# Nanobody design against D-3-phosphoglycerate dehydrogenase

The target was D-3-phosphoglycerate dehydrogenase from Pseudomonadota, an enzyme of serine biosynthesis, possibly represented here by a single domain.

Target sequence: MNFPEVSLPLHGGRRLMHIHENRPGVLTALNQIFADQGVNIAAQYLQTSARMGYVVIDIEADSDVAEKALLAMKAIPGTIRARLLY

Starting nanobody (VHH): QVQLVESGGGLVQPRGSLRLSCAASGFTFNIIARSWYRQAPGKEREMVSTIFTSIGLTNYSDSVKGRFTISRDNAKNTVYLHMNSLKPEDTAVYYCNALTLRDDPWGQGTQVTVSS

Predicted complex (target, then binder):
């Protein structure tokens, strides 16, 4: 699996990464994690291939919130990998 | 605070069926996902099934896929685990969990025993 490193500057928060199978509803579920939760998404980067998607999401939140978001990401069907990058 | 109460566990024969319930009370509007986990003696707690509350997207572990179904009743703040074709290896304490960005409370668990 060969996805490019995201080089966008940090916006003063946490960076989450998600690699997933291209399935209906995965991207919607990712975005819904943060909907109505009082968490600002500072940047989002998406790259897809025929079989897989790669998302990087920068959020303005502390580490506890980011860890909970990571748990939600890991629970999405089709998740290959999810990581809190910093 | 969110409180979770499981019910519906018990003793059941192989190939039998059982429905578990998990009622949530308190401030439930921020729940992203509701999950069932199970823990057999001497093993780590493992995910069984998850439902994302806002869009209804479901996930199942490979070991239960096709046999278990997660569902919800939003009016009652309750999720269900419909367990069919039960096997002795499904014997465990089943826990429900609710995930928010601030908290991930757990229920106290309900015992399911599948005996030959």

The site comprised the target's helical stretches around Thr28–Phe34 and Val65–Ala75, with loop residues Gly25, Ala35–Val39, Ile76 and Pro77. Numbering runs sequentially along each chain and follows no antibody scheme.

All structures and binding changes were predicted by computation, and none was checked by measurement. Each variant was built from the best design so far and compared with it, and its substitutions were carried forward only where stated.

## 1. p.Leu57Asn + p.Thr58Asn

In the binder's CDR2, Leu57 rested against target Pro77, which Thr58 only grazed. The p.Leu57Asn + p.Thr58Asn variant was predicted to be a far weaker binder than the starting design. No reliable pose emerged. A polar amide may be a poor partner for the proline ring, although either substitution could have been responsible.

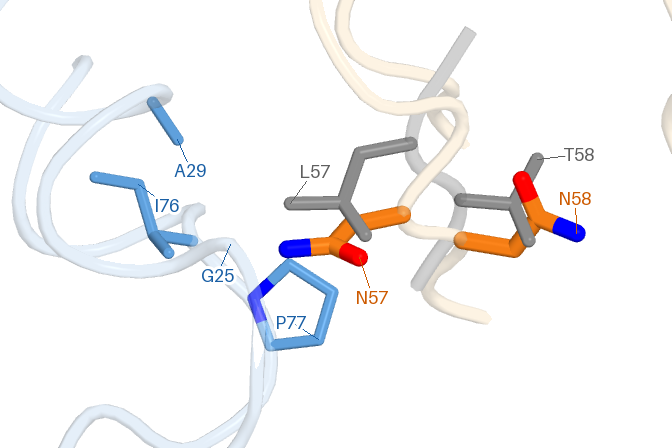
Positions of p.Leu57Asn + p.Thr58Asn near target Ile76 and Pro77, with old side chains gray, new ones orange and target residues blue. Only one of the repeated predictions is pictured each time, with dashes for its possible hydrogen bonds; only those that persist from model to model count as bonds in the text.

## 2. p.Asn30Arg

Asn30, in CDR1, lay at the very edge of contact with target Asp36 and Gln37. In the model, p.Asn30Arg seemed highly favorable to binding, and it was carried forward.

Arg30 packed against Asp36, forming a salt bridge and a backbone-to-backbone hydrogen bond with it, while its backbone also bonded to Gln37. Binder Phe29 and Ile32 gained contact with Gln37, although Asn59 and Leu99 lost contacts along the other helix. The benefit probably came from seating CDR1 against this loop, and not necessarily from charge.

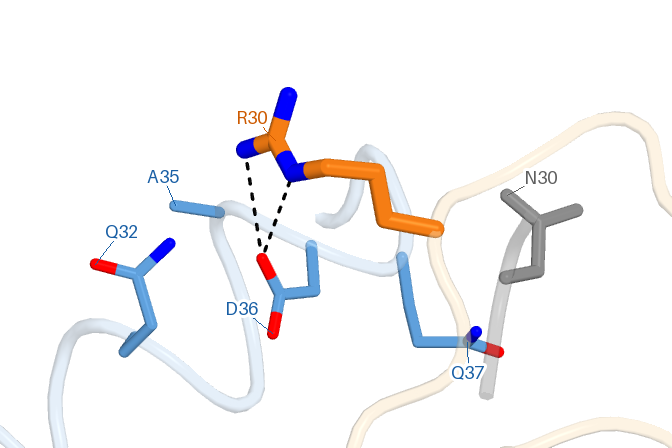
The p.Asn30Arg substitution beside target Gln32, Ala35, Asp36 and Gln37.

## 3. p.Phe29Tyr + p.Arg30His

Binder Phe29 lay against target Gln37 and Gly38, and Arg30 held Asp36 and Gln37. For p.Phe29Tyr + p.Arg30His, the prediction was a worse binder.

Tyr29 found no steady contact. His30 kept the backbone bond to Gln37 but let go of Asp36, and binder Ile32 left Gln37. A looser CDR1 was the likely cause, with the blame undivided between the substitutions.

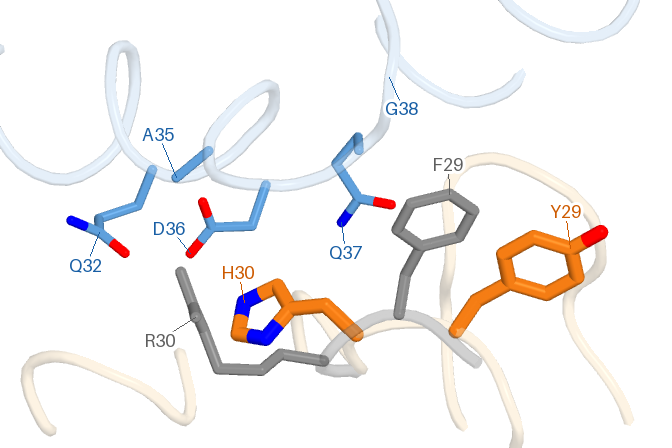
The p.Phe29Tyr + p.Arg30His pair beside target Asp36, Gln37 and Gly38.

## 4. p.Phe29Trp + p.Ile32Arg

In CDR1, Phe29 touched target Gln37 and Gly38, while Ile32 touched target Ile33 and Gln37. Modelled binding after p.Phe29Trp + p.Ile32Arg moved sharply downward, and the complex could not be placed with confidence. A charge against the target's isoleucine, or an oversized ring beside its loop, could each explain this.

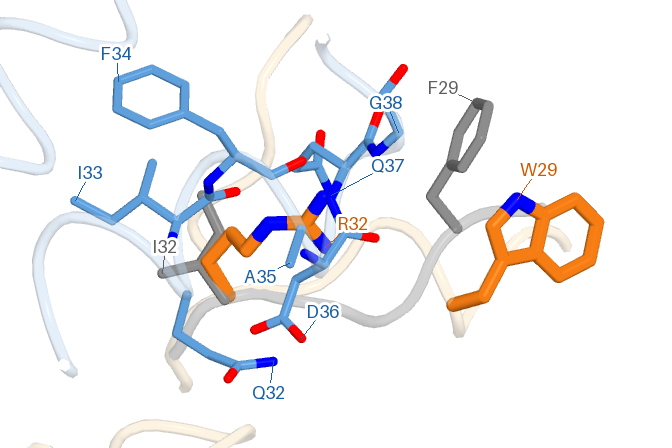
The p.Phe29Trp + p.Ile32Arg variant laid onto the earlier pose, near target Ile33, Gln37 and Gly38.

## 5. p.Leu57Phe + p.Asp103Asn

Binder Leu57 sat on target Pro77, and Asp103 in CDR3 scarcely reached Lys68. The p.Leu57Phe + p.Asp103Asn variant was predicted to be neither stronger nor weaker, and was not kept.

Phe57 spread across target Gly25, Ala29, Ile76 and Pro77, while Asn103 stayed marginal. Binder Asp104 gained a salt bridge to Lys68 as Arg30 lost its own to Asp36. The surface around Pro77 apparently had room for a larger hydrophobic group, without net benefit in this pairing.

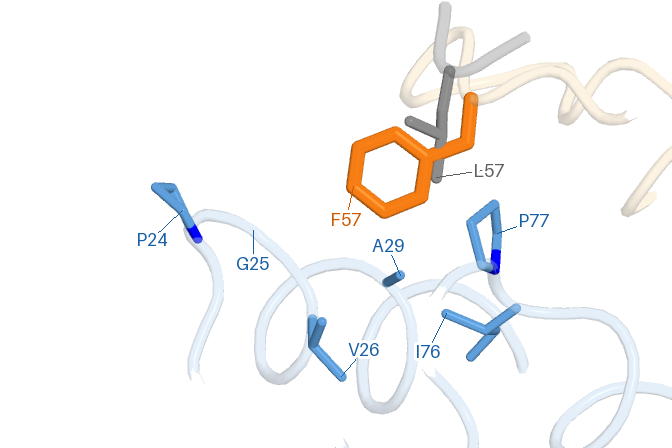
The p.Leu57Phe substitution among target Gly25, Ala29, Ile76 and Pro77.

## 6. p.Leu101Arg + p.Arg102Asn

Leu101 in CDR3 nestled among target Ile33, Phe34, Gln37, Val65, Lys68 and Ala69, its backbone bonding to Gln37. Binder Arg102 bonded to the Gln37 backbone. The p.Leu101Arg + p.Arg102Asn pair appeared strongly unfavorable to predicted binding and gave no dependable pose. Burying arginine in a largely nonpolar pocket beside a lysine was probably costly, though Asn102 may have contributed.

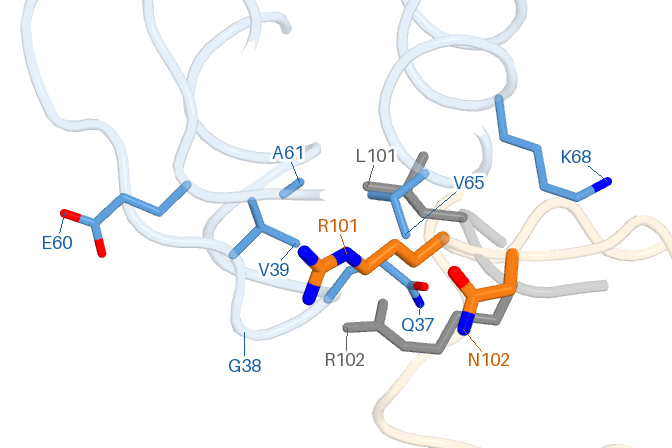
The p.Leu101Arg + p.Arg102Asn variant laid onto the earlier pose, near target Gln37, Val39, Val65 and Lys68.

## 7. p.Ala33Ile + p.Asn59Gly

Ala33 in CDR1 had no steady partner, and Asn59 in CDR2 leaned on target Pro77. With p.Ala33Ile + p.Asn59Gly, the model gave a better binder, and both substitutions were carried forward.

The binder's new Ile33 reached target Ala72, while Gly59 nearly lost touch with Pro77. Binder Arg30 gained hydrogen bonds to the backbone of target Gln32 and Ala35 but lost its backbone bond with Asp36, and Phe29 left the loop. Filling space above the small Ala72 plausibly helped, but neither substitution was tested alone.

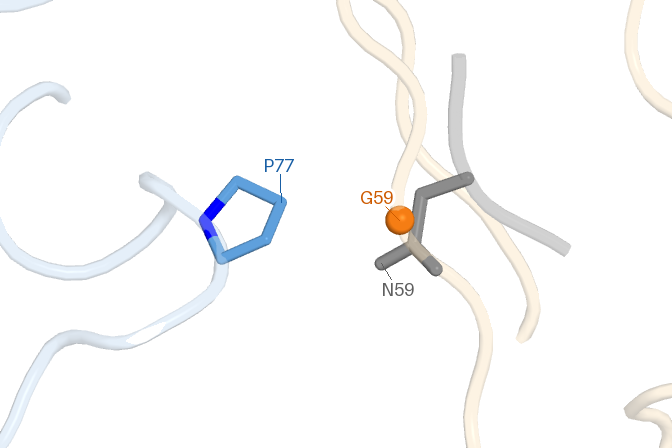
The p.Asn59Gly substitution next to target Pro77.

## 8. p.Ser54Gly + p.Asp104Asn

Ser54 in CDR2 hydrogen-bonded to target Gln32, and Asp104 in CDR3 formed a salt bridge with Lys68. After p.Ser54Gly + p.Asp104Asn, computed binding moved upward, and this became the best design so far.

Both polar interactions disappeared, leaving only glancing contacts. However, binder Phe29 and Ile32 regained Gln37, and Leu101 regained Phe34. Exposed polar pairs compete with water and often contribute little, so releasing them may have let the hydrophobic side chains settle better. The separate effects remained unknown.

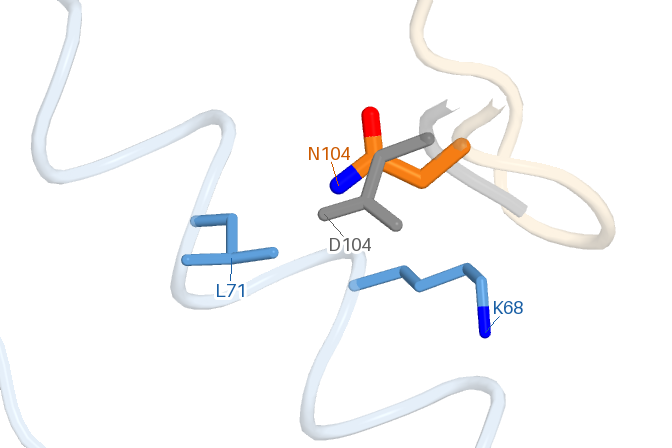
The p.Asp104Asn substitution near target Lys68 and Leu71.

## 9. p.Ile55Trp + p.Leu99Phe

Ile55 in CDR2 covered target Thr28 and Ala29, and Leu99 in CDR3 lay along Lys68, Leu71 and Ala72. The p.Ile55Trp + p.Leu99Phe variant was the weaker binder in the prediction.

Trp55 exchanged Thr28 for Gln32, and Phe99 kept the leucine's partners. These contacts did not explain the decline, though rigid rings may fit the helix faces less closely than aliphatic chains.

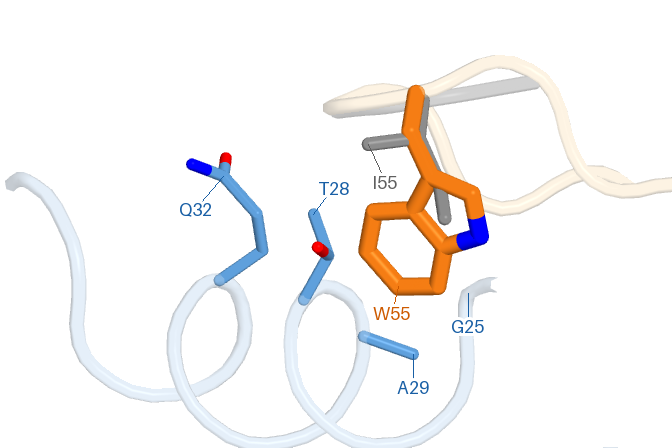
The p.Ile55Trp substitution beside target Thr28, Ala29 and Gln32.

## 10. p.Arg30Leu + p.Leu101Arg

Binder Arg30 hydrogen-bonded to target Gln32, Ala35 and Gln37, while Leu101 occupied the pocket between Phe34 and Val65. The model found p.Arg30Leu + p.Leu101Arg highly unfavorable to binding and settled on no trustworthy pose. Arg101 was shared with variant 6, which strengthened the suspicion that the pocket rejects charge, without clearing Leu30.

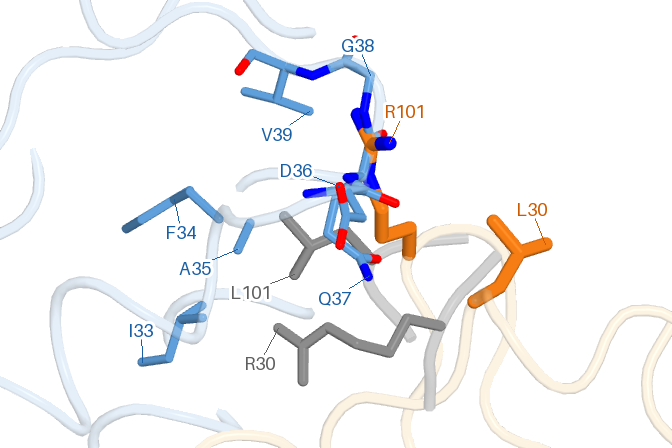
The p.Arg30Leu + p.Leu101Arg variant laid onto the earlier pose, near target Phe34, Ala35, Gln37 and Val39.

## 11. p.Arg102Tyr

Arg102 in CDR3 bonded to the backbone of target Gln37 and Gly38 and rested on Val65. For p.Arg102Tyr, the prediction was essentially no change in binding, so arginine stayed.

Tyr102 preserved the Gln37 bond and the Val65 contact, added packing on Gln37 and gave up Gly38. A large side chain able to hydrogen-bond seemed sufficient here, even without a charge.

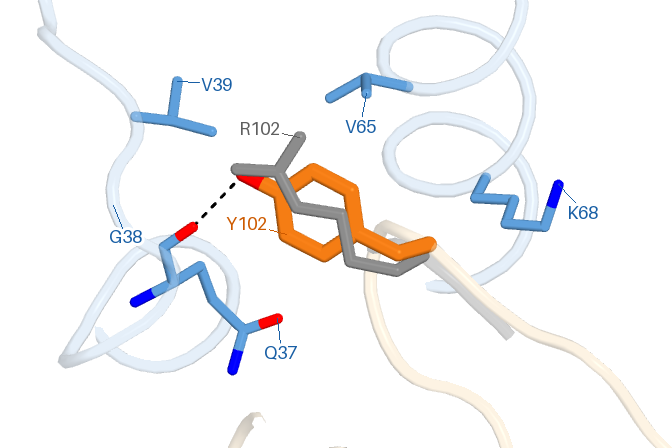
The p.Arg102Tyr substitution near target Gln37, Gly38 and Val65.

## 12. p.Phe29Ser + p.Phe52Trp

Binder Phe29 packed against target Gln37, and Phe52 in CDR2 against Ala75 and Ile76. Per the model, binding after p.Phe29Ser + p.Phe52Trp moved downward.

Trp52 extended its reach to target Ala29, Ile33 and Ala72, but Ser29 hardly met Gln37. Binder Ile32 also left Gln37, and Leu101 lost both Phe34 and its backbone bond to Gln37. Broader coverage by the tryptophan apparently could not offset the loosening around that glutamine.

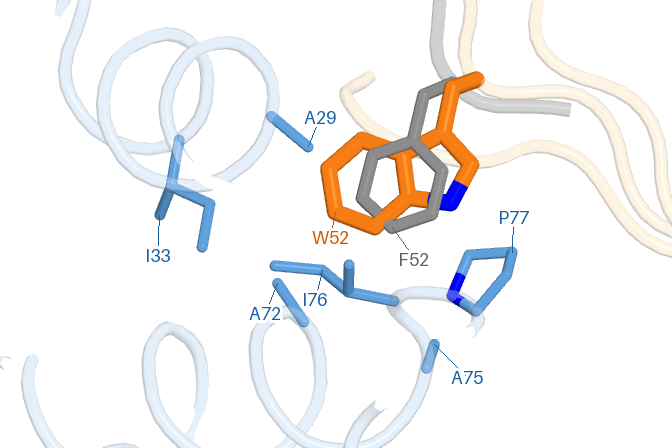
The p.Phe52Trp substitution among target Ala29, Ile33, Ala72, Ala75 and Ile76.

## 13. p.Arg30Pro

Binder Arg30 reached the backbone of target Gln32 and Ala35 with its side chain and bonded to Gln37 through its own backbone. The p.Arg30Pro variant was predicted to bind about equally well, and was not adopted.

Pro30 packed on Asp36 and kept the Gln37 bond, while binder Ile55 gained Gln32 and Leu101 gained Val39. Arginine's charge was therefore dispensable in this background. Proline's rigidity may have held CDR1 in place by other means.

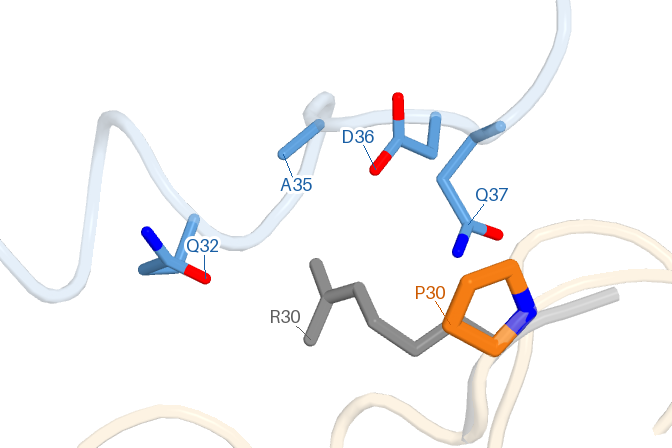
The p.Arg30Pro substitution beside target Gln32, Ala35, Asp36 and Gln37.

## 14. p.Phe29Ser

The ring of binder Phe29 lay on target Gln37. On its own, p.Phe29Ser seemed unfavorable to modelled binding.

Ser29 barely reached the glutamine, and binder Ile32 and Leu101 suffered the same losses as in variant 12. Serine alone could thus account for that earlier decline. The phenyl ring probably supported the wider arrangement around Gln37.

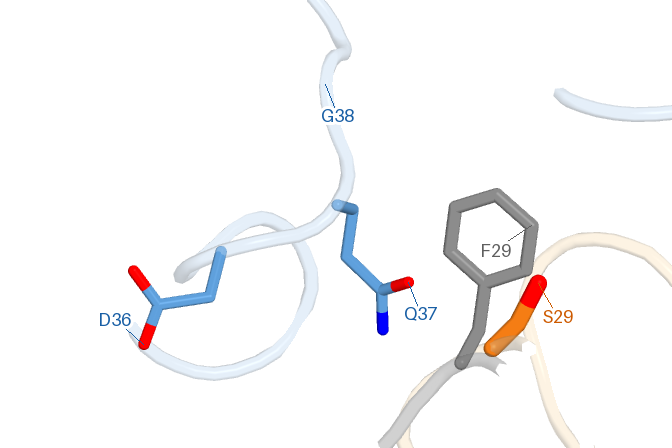
The p.Phe29Ser substitution beside target Asp36, Gln37 and Gly38.

## 15. p.Phe52Tyr + p.Leu101Ile

Binder Phe52 touched target Ala75 and Ile76, while Leu101 contacted Phe34, Gln37, Val65, Lys68 and Ala69. With p.Phe52Tyr + p.Leu101Ile, the prediction was a much worse binder.

Tyr52 traded Ala75 for Ala29 and bonded to the Ala72 backbone. Ile101 lost Phe34, Lys68 and the backbone bond to Gln37. Binder Phe29, Ile32 and Arg102 also lost their hold on Gln37, although Arg102 found a salt bridge with target Asp62. Isoleucine's branching near the backbone may have kept it shallow in the pocket, or the tyrosine hydroxyl may have shifted the binder.

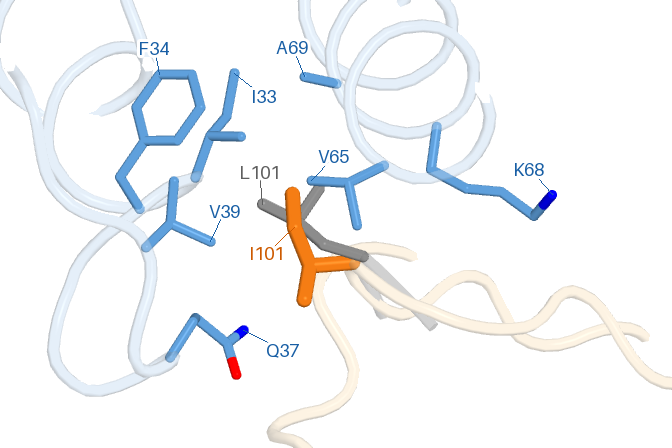
The p.Leu101Ile substitution near target Phe34, Gln37, Val65, Lys68 and Ala69.

## 16. p.Leu99Val

Binder Leu99 spanned target Lys68, Leu71 and Ala72. Computed binding after p.Leu99Val moved steeply downward.

The shorter valine only brushed Lys68 and Leu71, and binder Phe29, Arg30 and Ile32 all lost interactions with Gln37. Leucine's reach probably braced the whole pose. Phenylalanine had reached the same partners in a variant also predicted to be weaker, so shape may matter too.

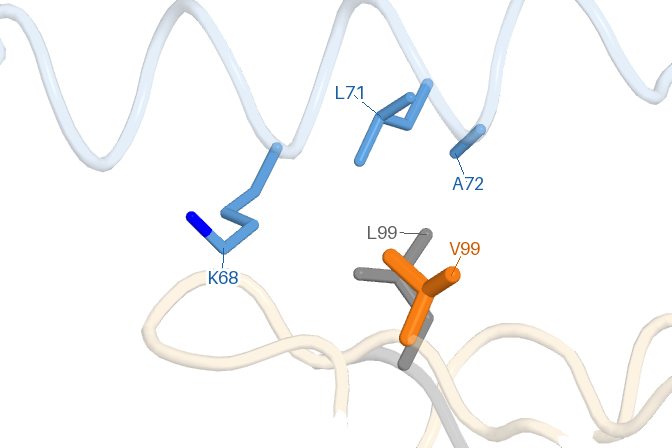
The p.Leu99Val substitution facing target Lys68, Leu71 and Ala72.

## 17. p.Phe52Trp + p.Leu101Tyr

Binder Phe52 rested on target Ala75 and Ile76, and Leu101 filled the pocket by Phe34. The p.Phe52Trp + p.Leu101Tyr variant was predicted to be far weaker, with no credible pose. Because Trp52 had allowed a pose in variant 12, the likelier cause was Tyr101, perhaps too bulky and polar for the pocket.

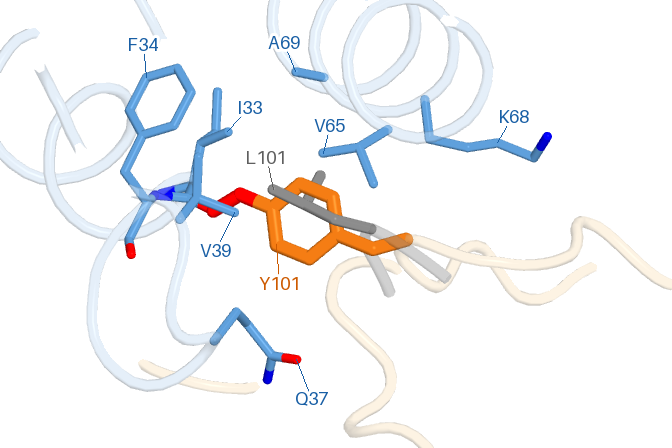
The p.Leu101Tyr substitution laid onto the earlier pose, among target Phe34, Val39, Val65 and Ala69.

## The best design and the target's preferences

Variant 8 was the best overall, carrying p.Asn30Arg + p.Ala33Ile + p.Ser54Gly + p.Asn59Gly + p.Asp104Asn. It had a confidently modelled interface and was predicted to bind far better than the starting design.

Final sequence: QVQLVESGGGLVQPRGSLRLSCAASGFTFRIIIRSWYRQAPGKEREMVSTIFTGIGLTGYSDSVKGRFTISRDNAKNTVYLHMNSLKPEDTAVYYCNALTLRDNPWGQGTQVTVSS

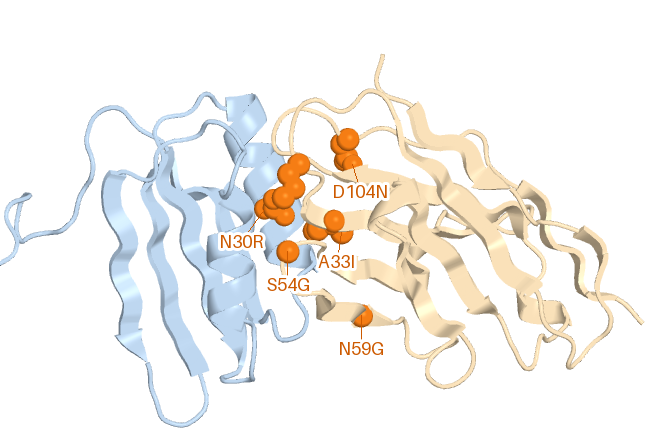
The whole final complex, with the target pale blue, the binder pale orange and side chains that differ from the start as orange spheres.

The predictions favored hydrophobic coverage of both target helices, combined with a close hold on Gln37. In CDR3, that meant Leu99 across target Leu71 and Ala72, and Leu101 in the pocket by Phe34. Every variant replacing Leu101 was predicted to be far weaker, though each carried another substitution. Binder position 102 accepted arginine or tyrosine, both bonding to the Gln37 backbone.

In CDR1, the predictions favored Phe29 against Gln37, arginine or proline at position 30, and isoleucines at 32 and 33, facing target Ile33 and Ala72 respectively. In CDR2, they favored nonpolar Phe52 and Ile55, with leucine or phenylalanine at 57 over target Pro77.

The clearest things to avoid were the shortened side chains Ser29 and Val99. Paired substitutions also argued against charge, extra bulk or altered branching at 101, arginine at 32 and asparagine at 57. Salt bridges and broader contact were poor guides in themselves, whereas designs that loosened their hold on target Gln37 were usually predicted to bind less well.